Student: A serine at the start of a helix marks this site, the serine that in acyl carrier proteins normally bears the phosphopantetheine arm. Our target is one such protein, from an Alphaproteobacteria bacterium, and the binder is a nanobody.

Target: MSKRRSRHSPGPEAIAKAVSEMLCRVCEQPAVALPGDLPLAEVPNIDSLRLLQAIALLEEQFSIEIEVVALERLQRVRDIVAIISDALPEE

Starting nanobody: EVQLVESGGGLVQAGGSLGLSCSASGLTVSDYDMGWYRQAPGKQREFVARILVIGIAWYADTVKGRFTISRDNAKNTVYLQMNSLKPEDTAVYYCSSRGSGEPTYWGQGTLVTVSS

Backbone model:
């Protein structure tokens, strides 16, 4: 049985980079760094389907599960970073 | 044909409240991200609130805590409850619909005037 615990949690910068890349990818936008305080409503081309697709792909990338109730807190790019950080195993 | 029709605009004093409605036809509001935008004279249209298909609500910082977006699926209608209104909230308010891969649809707008 594989253990999903990481010896090194990715740092906030690495998580933020992954989130920005995934949001740009699902929204069919050029890959750019999205500011953490950017409202998700202002991400170009964002909608419910693309948001859920980004979340699912990030779950796979980080080997985590994000509870649906946690999605209710998403307002800004940094909120996705926080949810991923919270879902990662403790060291 | 998609039609979004806003109503409920009017004149209100600062500190007051006003409820806007957006009646939709040609689409089912529960299937779309539904939103409110506003445009003040001489300014660009700006985001106010959006209710996602999955029920999450997003708000602009300038209205968070004062405005509430909701929907009534049985009436195919989206609402914007506006409380603690400020003169800066004066604008034409537009209802919008967004679906993945579809154009954004807009209503004709309803004028809200907040007097000091």
């Amino acid at each position: 049985m594989s253990k999903r615990r990481s010896r090194h949690s990715p740092g906030p910068e690495a998580i933020a980079k992954a989130v920005s890349e995934m949001l740009c990818r699902v929204c069919e936008q050029p890959a750019v760094a999205l500011p953490g305080d950017l409202p998700l409503a202002e991400v170009p081309n964002i909608d419910s389907l693309r948001l859920l697709q980004a979340i699912a792909l990030l779950e796979e990338q980080f080997s985590i599960e994000i509870e649906v109730v946690a999605l209710e807190r998403l307002q800004r790019v940094r909120d996705i970073v926080a949810i991923i950080s919270d879902a990662l195993p403790e060291e | 044909e998609v039609q979004l029709v806003e109503s409920g605009g009017g004149l209100v004093q600062a500190g007051g409240s006003l409820g806007l409605s957006c009646s939709a036809s040609g689409l089912t509001v529960s299937d779309y991200d539904m939103g409110w935008y506003r445009q003040a004279p001489g300014k660009q249209r700006e985001f106010v609130a959006r209710i996602l298909v999955i029920g999450i609500a997003w708000y602009a910082d300038t209205v968070k805590g004062r405005f509430t977006i909701s929907r009534d699926n049985a009436k195919n209608t989206v609402y914007l409850q506006m409380n603690s209104l400020k003169p800066e909230d004066t604008a034409v308010y537009y209802c919008s619909s967004r679906g993945s891969g579809e154009p954004t649809y807009w209503g004709q707008g309803t004028l809200v005037t907040v007097s000091s």

How do they meet?

Tutor: All structures and binding outcomes here come from computation, with nothing measured in an assay. Numbering runs sequentially along each chain, without an antibody scheme. That serine is target S48, which the binder meets with CDR1 and CDR2. CDR2 also reaches the target's L71–Q75 stretch, while CDR3 lies against D47 and L49. Each design is compared with the template, the best so far.

Student: Take I54→V/W58→M, in CDR2. Binder I54 rests on target L52. W58 nestles among target L40, A41, I46, L51 and Q75 and hydrogen-bonds to the L74 backbone.

Tutor: Predicted affinity decreases sharply, and the model cannot place the binder reliably. Methionine lacks tryptophan's broad ring and hydrogen-bond donor, a plausible cause, though the shorter valine may contribute.

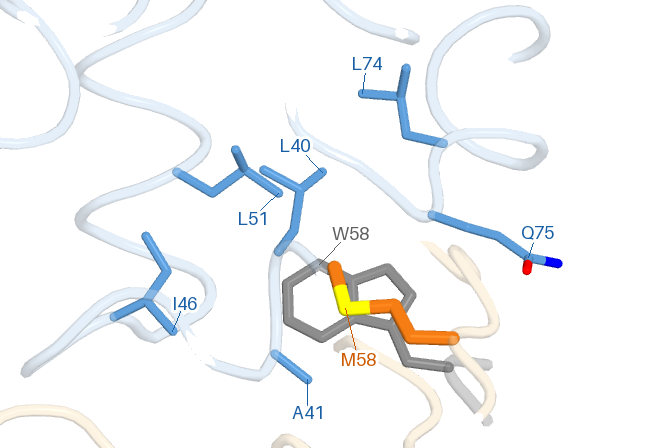
W58→M among target L40, A41, I46 and L51, with the old side chain gray, the new one orange and target residues blue. Only one of the repeated predictions is pictured each time, with dashes for its possible hydrogen bonds; only those that persist from model to model count as bonds in the text.

Student: What about I56→L/R98→G/G99→K? Binder I56 contacts target L71 and E72; in CDR3, R98 leans on target D47 and G99 grazes it.

Tutor: It is predicted to be neutral, so the template stays. L56 contacts target E72 and L74, G98 makes no lasting contact, and K99 only grazes D47. Binder R50 leaves target A41, S100 loses a hydrogen bond to D47, and binder K64 nears the like-charged target R76. The contacts don't explain why these losses cost so little.

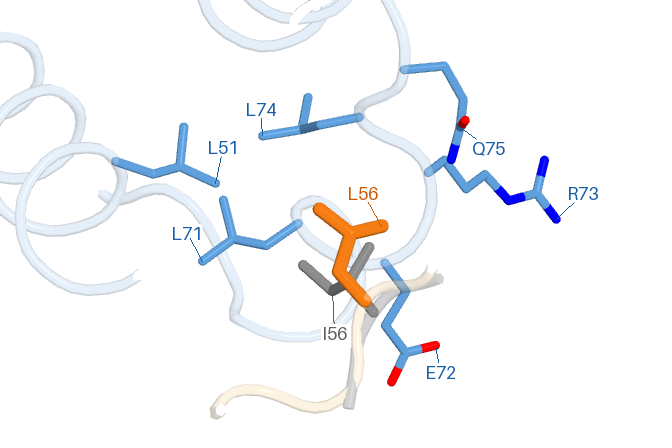
I56→L near target L71, E72 and L74.

Student: And G99→P/S100→T? Besides G99's light touch, binder S100 hydrogen-bonds to target D47 through backbone and side chain and rests against L49.

Tutor: Predicted affinity is about unchanged. P99 has no stable contact, and T100 merely brushes D47 and L49. Binder R98 trades D47 for a hydrogen bond to target N45, and binder R50 loses its bond to A41. Proline may reshape the loop, with gains offsetting losses.

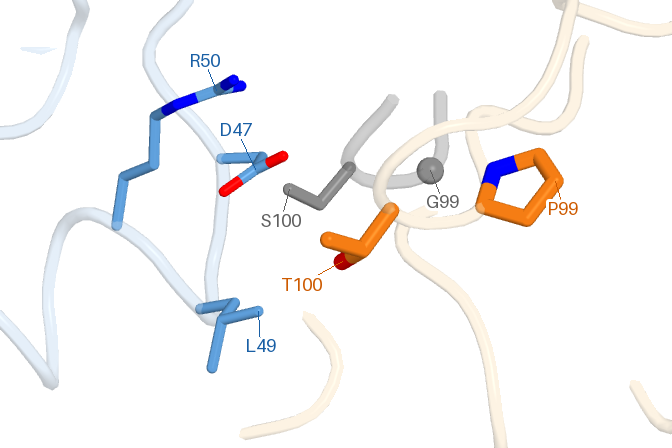
G99→P/S100→T beside target D47, L49 and R50.

Student: Next is D33→Q/W58→F/S100→L. Binder D33, in CDR1, sits against target S48, hydrogen-bonding to its backbone and side chain. W58 fills its hydrophobic patch, and S100 holds D47.

Tutor: This design is far less likely to bind, by the model, and has no dependable pose. Three hydrogen-bonding residues change together, so none can be singled out.

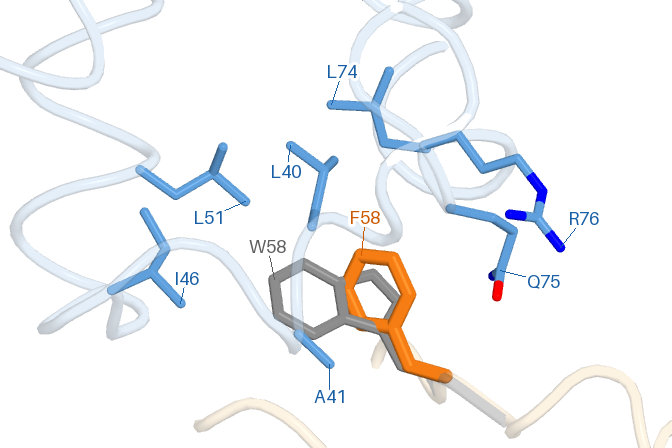
W58→F, overlaid on the template's pose, near target L40, I46, L51 and L74.

Student: How does L52→I fare? Binder L52, in CDR2, just brushes target S48 and L51.

Tutor: It is predicted to bind worse. Isoleucine makes the same faint contacts, so they offer no explanation. Its branching near the backbone might suit CDR2's shape less well.

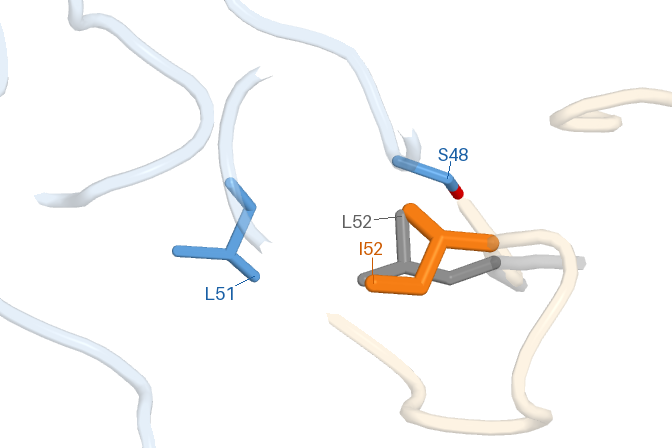
Binder L52→I beside target S48 and L51.

Student: Then D33→N/S100→A, at the binder residues bonded to target S48 and D47?

Tutor: Predicted affinity falls steeply, with no trustworthy pose. Asparagine keeps aspartate's size but drops its charge, and alanine removes a hydroxyl. Either could loosen the polar grip.

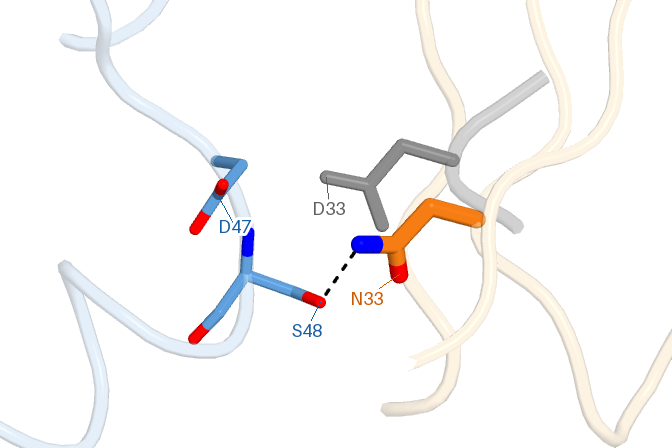
D33→N near target D47 and S48.

Student: What does W58→N do alone, where the ring spans target L40, A41, I46 and L51?

Tutor: It is predicted to be strongly deleterious, leaving the binder's placement uncertain. A small polar amide probably cannot cover this hydrophobic patch. That fits the methionine and phenylalanine designs, and here position 58 is isolated.

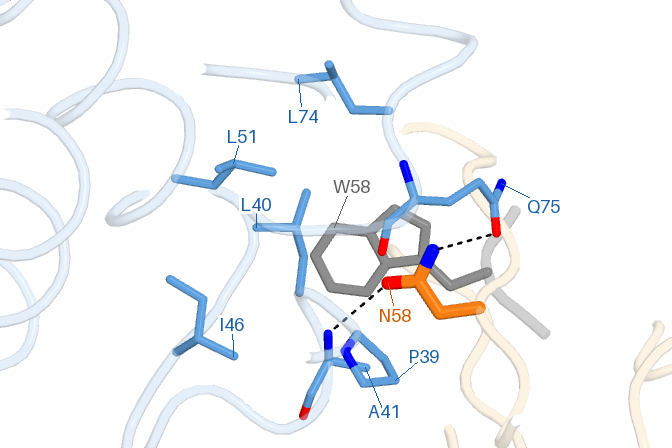
W58→N among target L40, A41, I46 and L51.

Student: And D33→R, replacing the partner of target S48?

Tutor: The model expects much weaker binding and settles on no pose. The first turn of a helix exposes backbone NH groups and favors nearby negative charge. Aspartate probably exploits that, whereas arginine is long and positive.

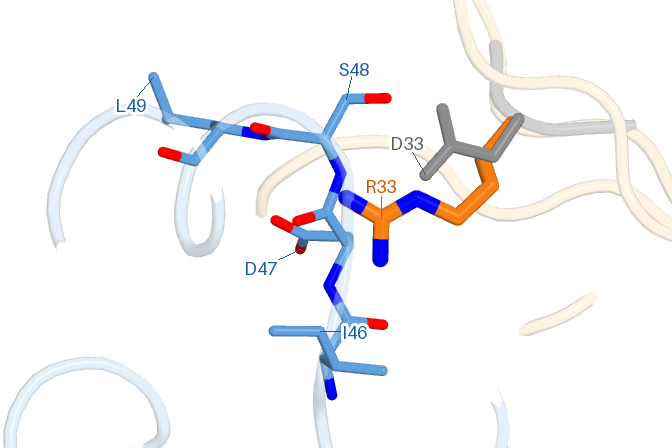
D33→R, overlaid on the template's pose, near target D47, S48 and L49.

Student: Consider D33→N/I56→S/S100→G. The old residues contact target S48, L71 and E72, and D47 and L49, respectively.

Tutor: It is predicted to bind far worse, without a credible pose. A charge, a hydrophobic contact and a hydroxyl disappear together, so their shares are unclear.

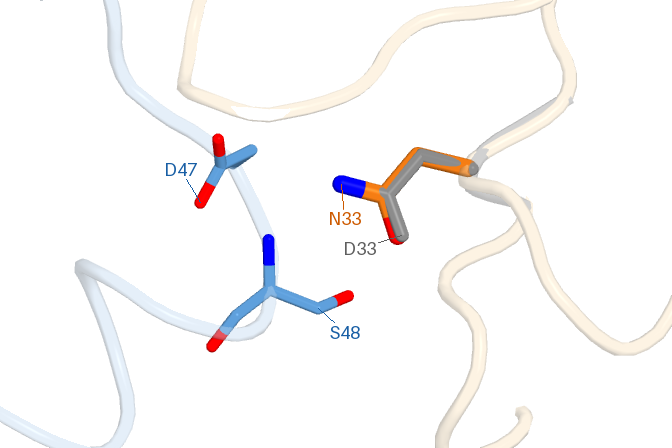
D33→N, overlaid on the template's pose, beside target D47 and S48.

Student: What of D33→Y/L52→H? Binder D33 bonds to target S48, and binder L52 skims S48 and L51.

Tutor: Binding becomes much less likely, by the model, and no clear arrangement emerges. The rings may crowd S48, and neither replaces the carboxylate.

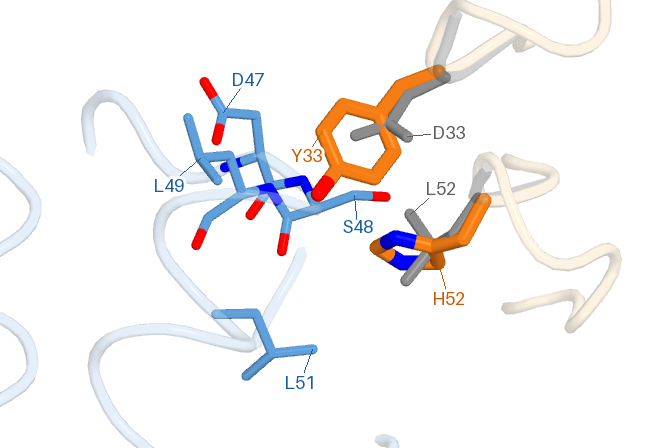
Binder D33→Y/L52→H, overlaid on the template's pose, around target S48 and L51.

Student: And D33→G, removing the side chain that bonds to target S48?

Tutor: Predicted affinity drops greatly, and the pose is unresolved. Glycine adds no bulk, so crowding cannot explain every result here. Losing the carboxylate fits them all.

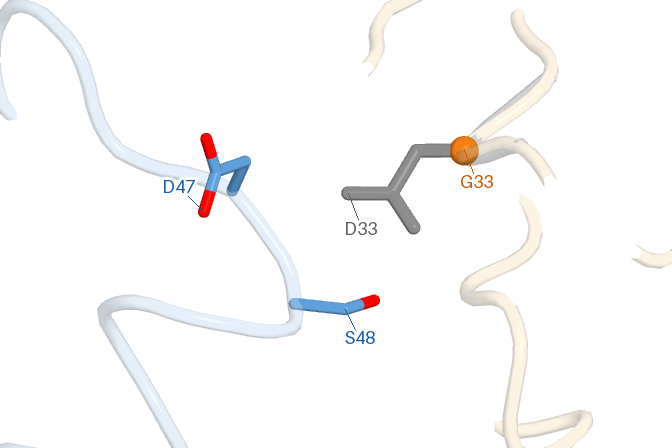
D33→G, overlaid on the template's pose, beside target D47 and S48.

Student: What about S100→T alone, where serine bonds to target D47 and rests against L49?

Tutor: Predicted affinity increases, and this becomes the template. T100 keeps a side-chain hydrogen bond to D47 and the L49 contact, though the backbone bond is absent. Its extra methyl may fit against the leucine or steady the loop. The neighboring proline may have masked that benefit earlier.

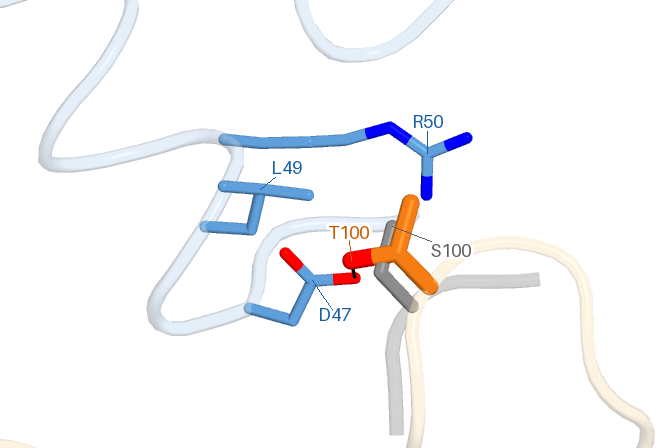
S100→T beside target D47 and L49.

Student: Now D33→N/I54→L/R98→K. Binder D33 holds target S48, and I54 meets target L52. In this template, R98 lies against target D47 and bonds to the I46 backbone.

Tutor: It is predicted to bind much more weakly, with no reliable placement. All three mutations look conservative, but this is another design lacking D33, my main suspect.

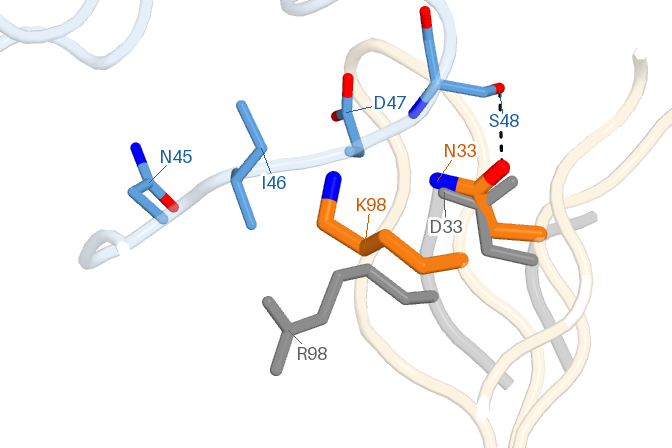
D33→N/R98→K near target I46, D47 and S48.

Student: And R50→V? Binder R50, in CDR2, now only brushes target A41 and I46.

Tutor: The prediction is strongly deleterious. V50 makes no persistent contact, and binder R98 comes off target D47. Such light contacts hardly explain the size of the loss; the arginine may support neighboring binder side chains.

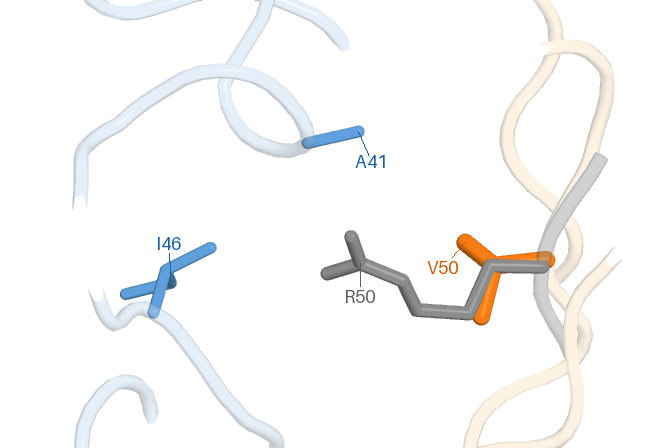
Binder R50→V near target A41 and I46.

Student: How about I56→D, where isoleucine rests on target L71 and E72?

Tutor: Predicted affinity decreases. D56 keeps E72 and gains a backbone-to-backbone hydrogen bond with it, but loses L71, while binder R98 loses its bond to I46. A carboxylate probably suits neither the leucine nor the negative glutamate.

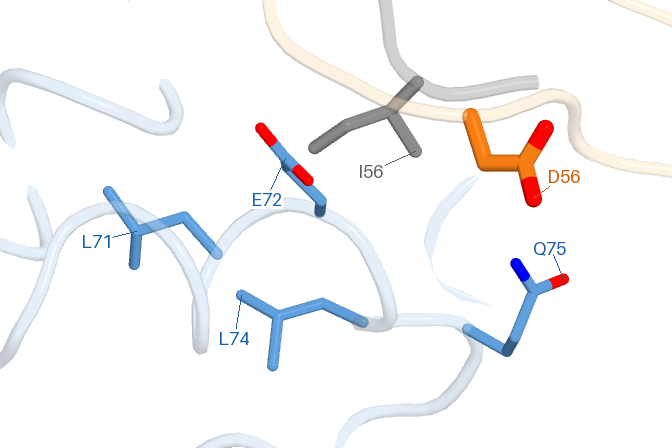
I56→D beside target L71 and E72.

Student: Take A57→P/T100→I/G101→D. Binder A57's backbone bonds to target Q75, T100 holds D47 and L49, and G101 grazes target R50.

Tutor: This design is predicted to bind worse. P57 keeps the Q75 bond, and I100 keeps L49 but loses the D47 bond. D101 still only grazes target R50. Binder R98 loses its I46 bond and approaches that same positive arginine. The missing hydroxyl and the repulsion are both plausible costs.

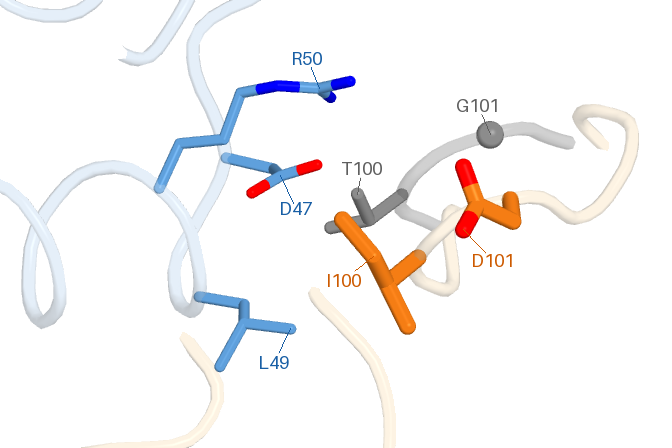
T100→I/G101→D near target D47, L49 and R50.

Student: What about I54→M/A57→I? Binder I54 contacts target L52, and A57 has its backbone bond to Q75.

Tutor: It is predicted to bind more tightly and becomes the template. M54 reaches target S48 as well as L52, and I57 keeps the Q75 bond, although binder I56 slips off E72. Methionine's longer reach may help, but neither mutation is tested alone.

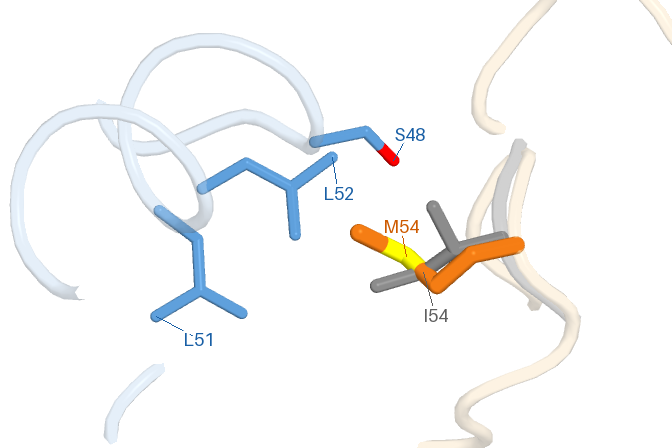
I54→M against target S48 and L52.

Student: And I56→Y/G99→R/G101→N? Binder I56 now contacts just target L71, G99 grazes D47, and G101 has no lasting partner.

Tutor: The combination is predicted to be beneficial, and all three mutations enter the template. Y56 spans target L71 and E72, N101 hydrogen-bonds to target R50, and R99 only skims D47. The broader ring and new bond are likely contributors, though their effects cannot be separated.

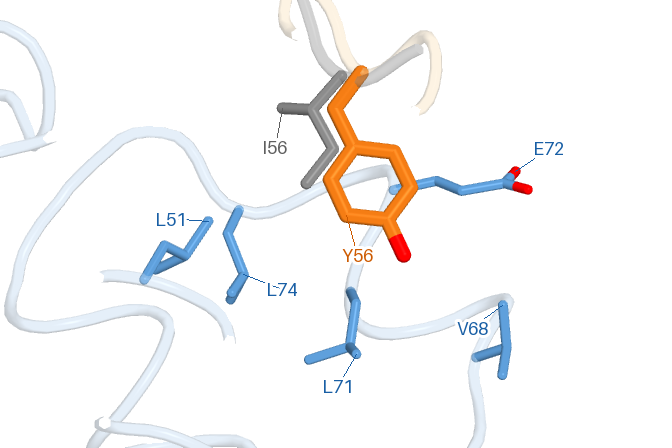
I56→Y beside target L71 and E72.

Student: Then L52→I/Y59→R/T100→V? Binder L52 brushes target S48 and L51, and Y59 brushes Q75. T100 rests against L49 and now bonds to D47 through both backbone and side chain.

Tutor: Predicted affinity decreases sharply, and the model finds no convincing pose. Valine has threonine's shape without its hydroxyl, but L52→I is already unfavorable alone, and R59 may add to the loss.

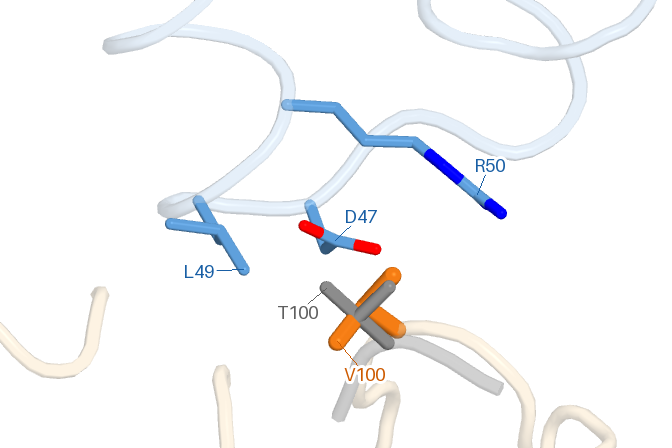
T100→V beside target D47 and L49.

Student: Which design is best overall?

Tutor: The one carrying I54→M/I56→Y/A57→I/G99→R/S100→T/G101→N. It is predicted to bind far better than the start, with a confidently modelled interface.

Its sequence: EVQLVESGGGLVQAGGSLGLSCSASGLTVSDYDMGWYRQAPGKQREFVARILVMGYIWYADTVKGRFTISRDNAKNTVYLQMNSLKPEDTAVYYCSSRRTNEPTYWGQGTLVTVSS

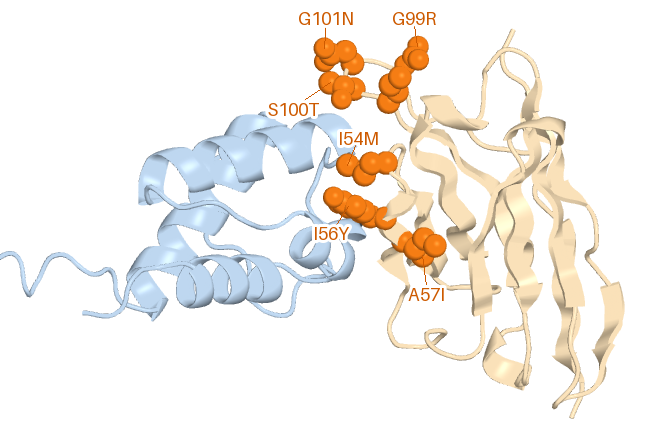
The final complex, with the target pale blue, the binder pale orange and side chains that differ from the start as orange spheres.

Student: So what does this target want from a binder?

Tutor: The predictions favor aspartate at binder 33 against target S48, and tryptophan at 58 over the L40, A41, I46 and L51 patch. They favor threonine at 100, offering a hydroxyl to target D47 beside L49, and keeping binder R50 and L52, even when their contacts look light. Binder F47 on target A41 and D61's salt bridge to target R76 are present at both start and finish, but untested.

With less certainty, since they arrive in combinations, the predictions favor methionine at 54 by target L52, tyrosine at 56 across L71 and E72, and asparagine at 101 facing target R50. They disfavor replacing D33 or W58, putting a negative charge at 56, and removing the hydroxyl at 100.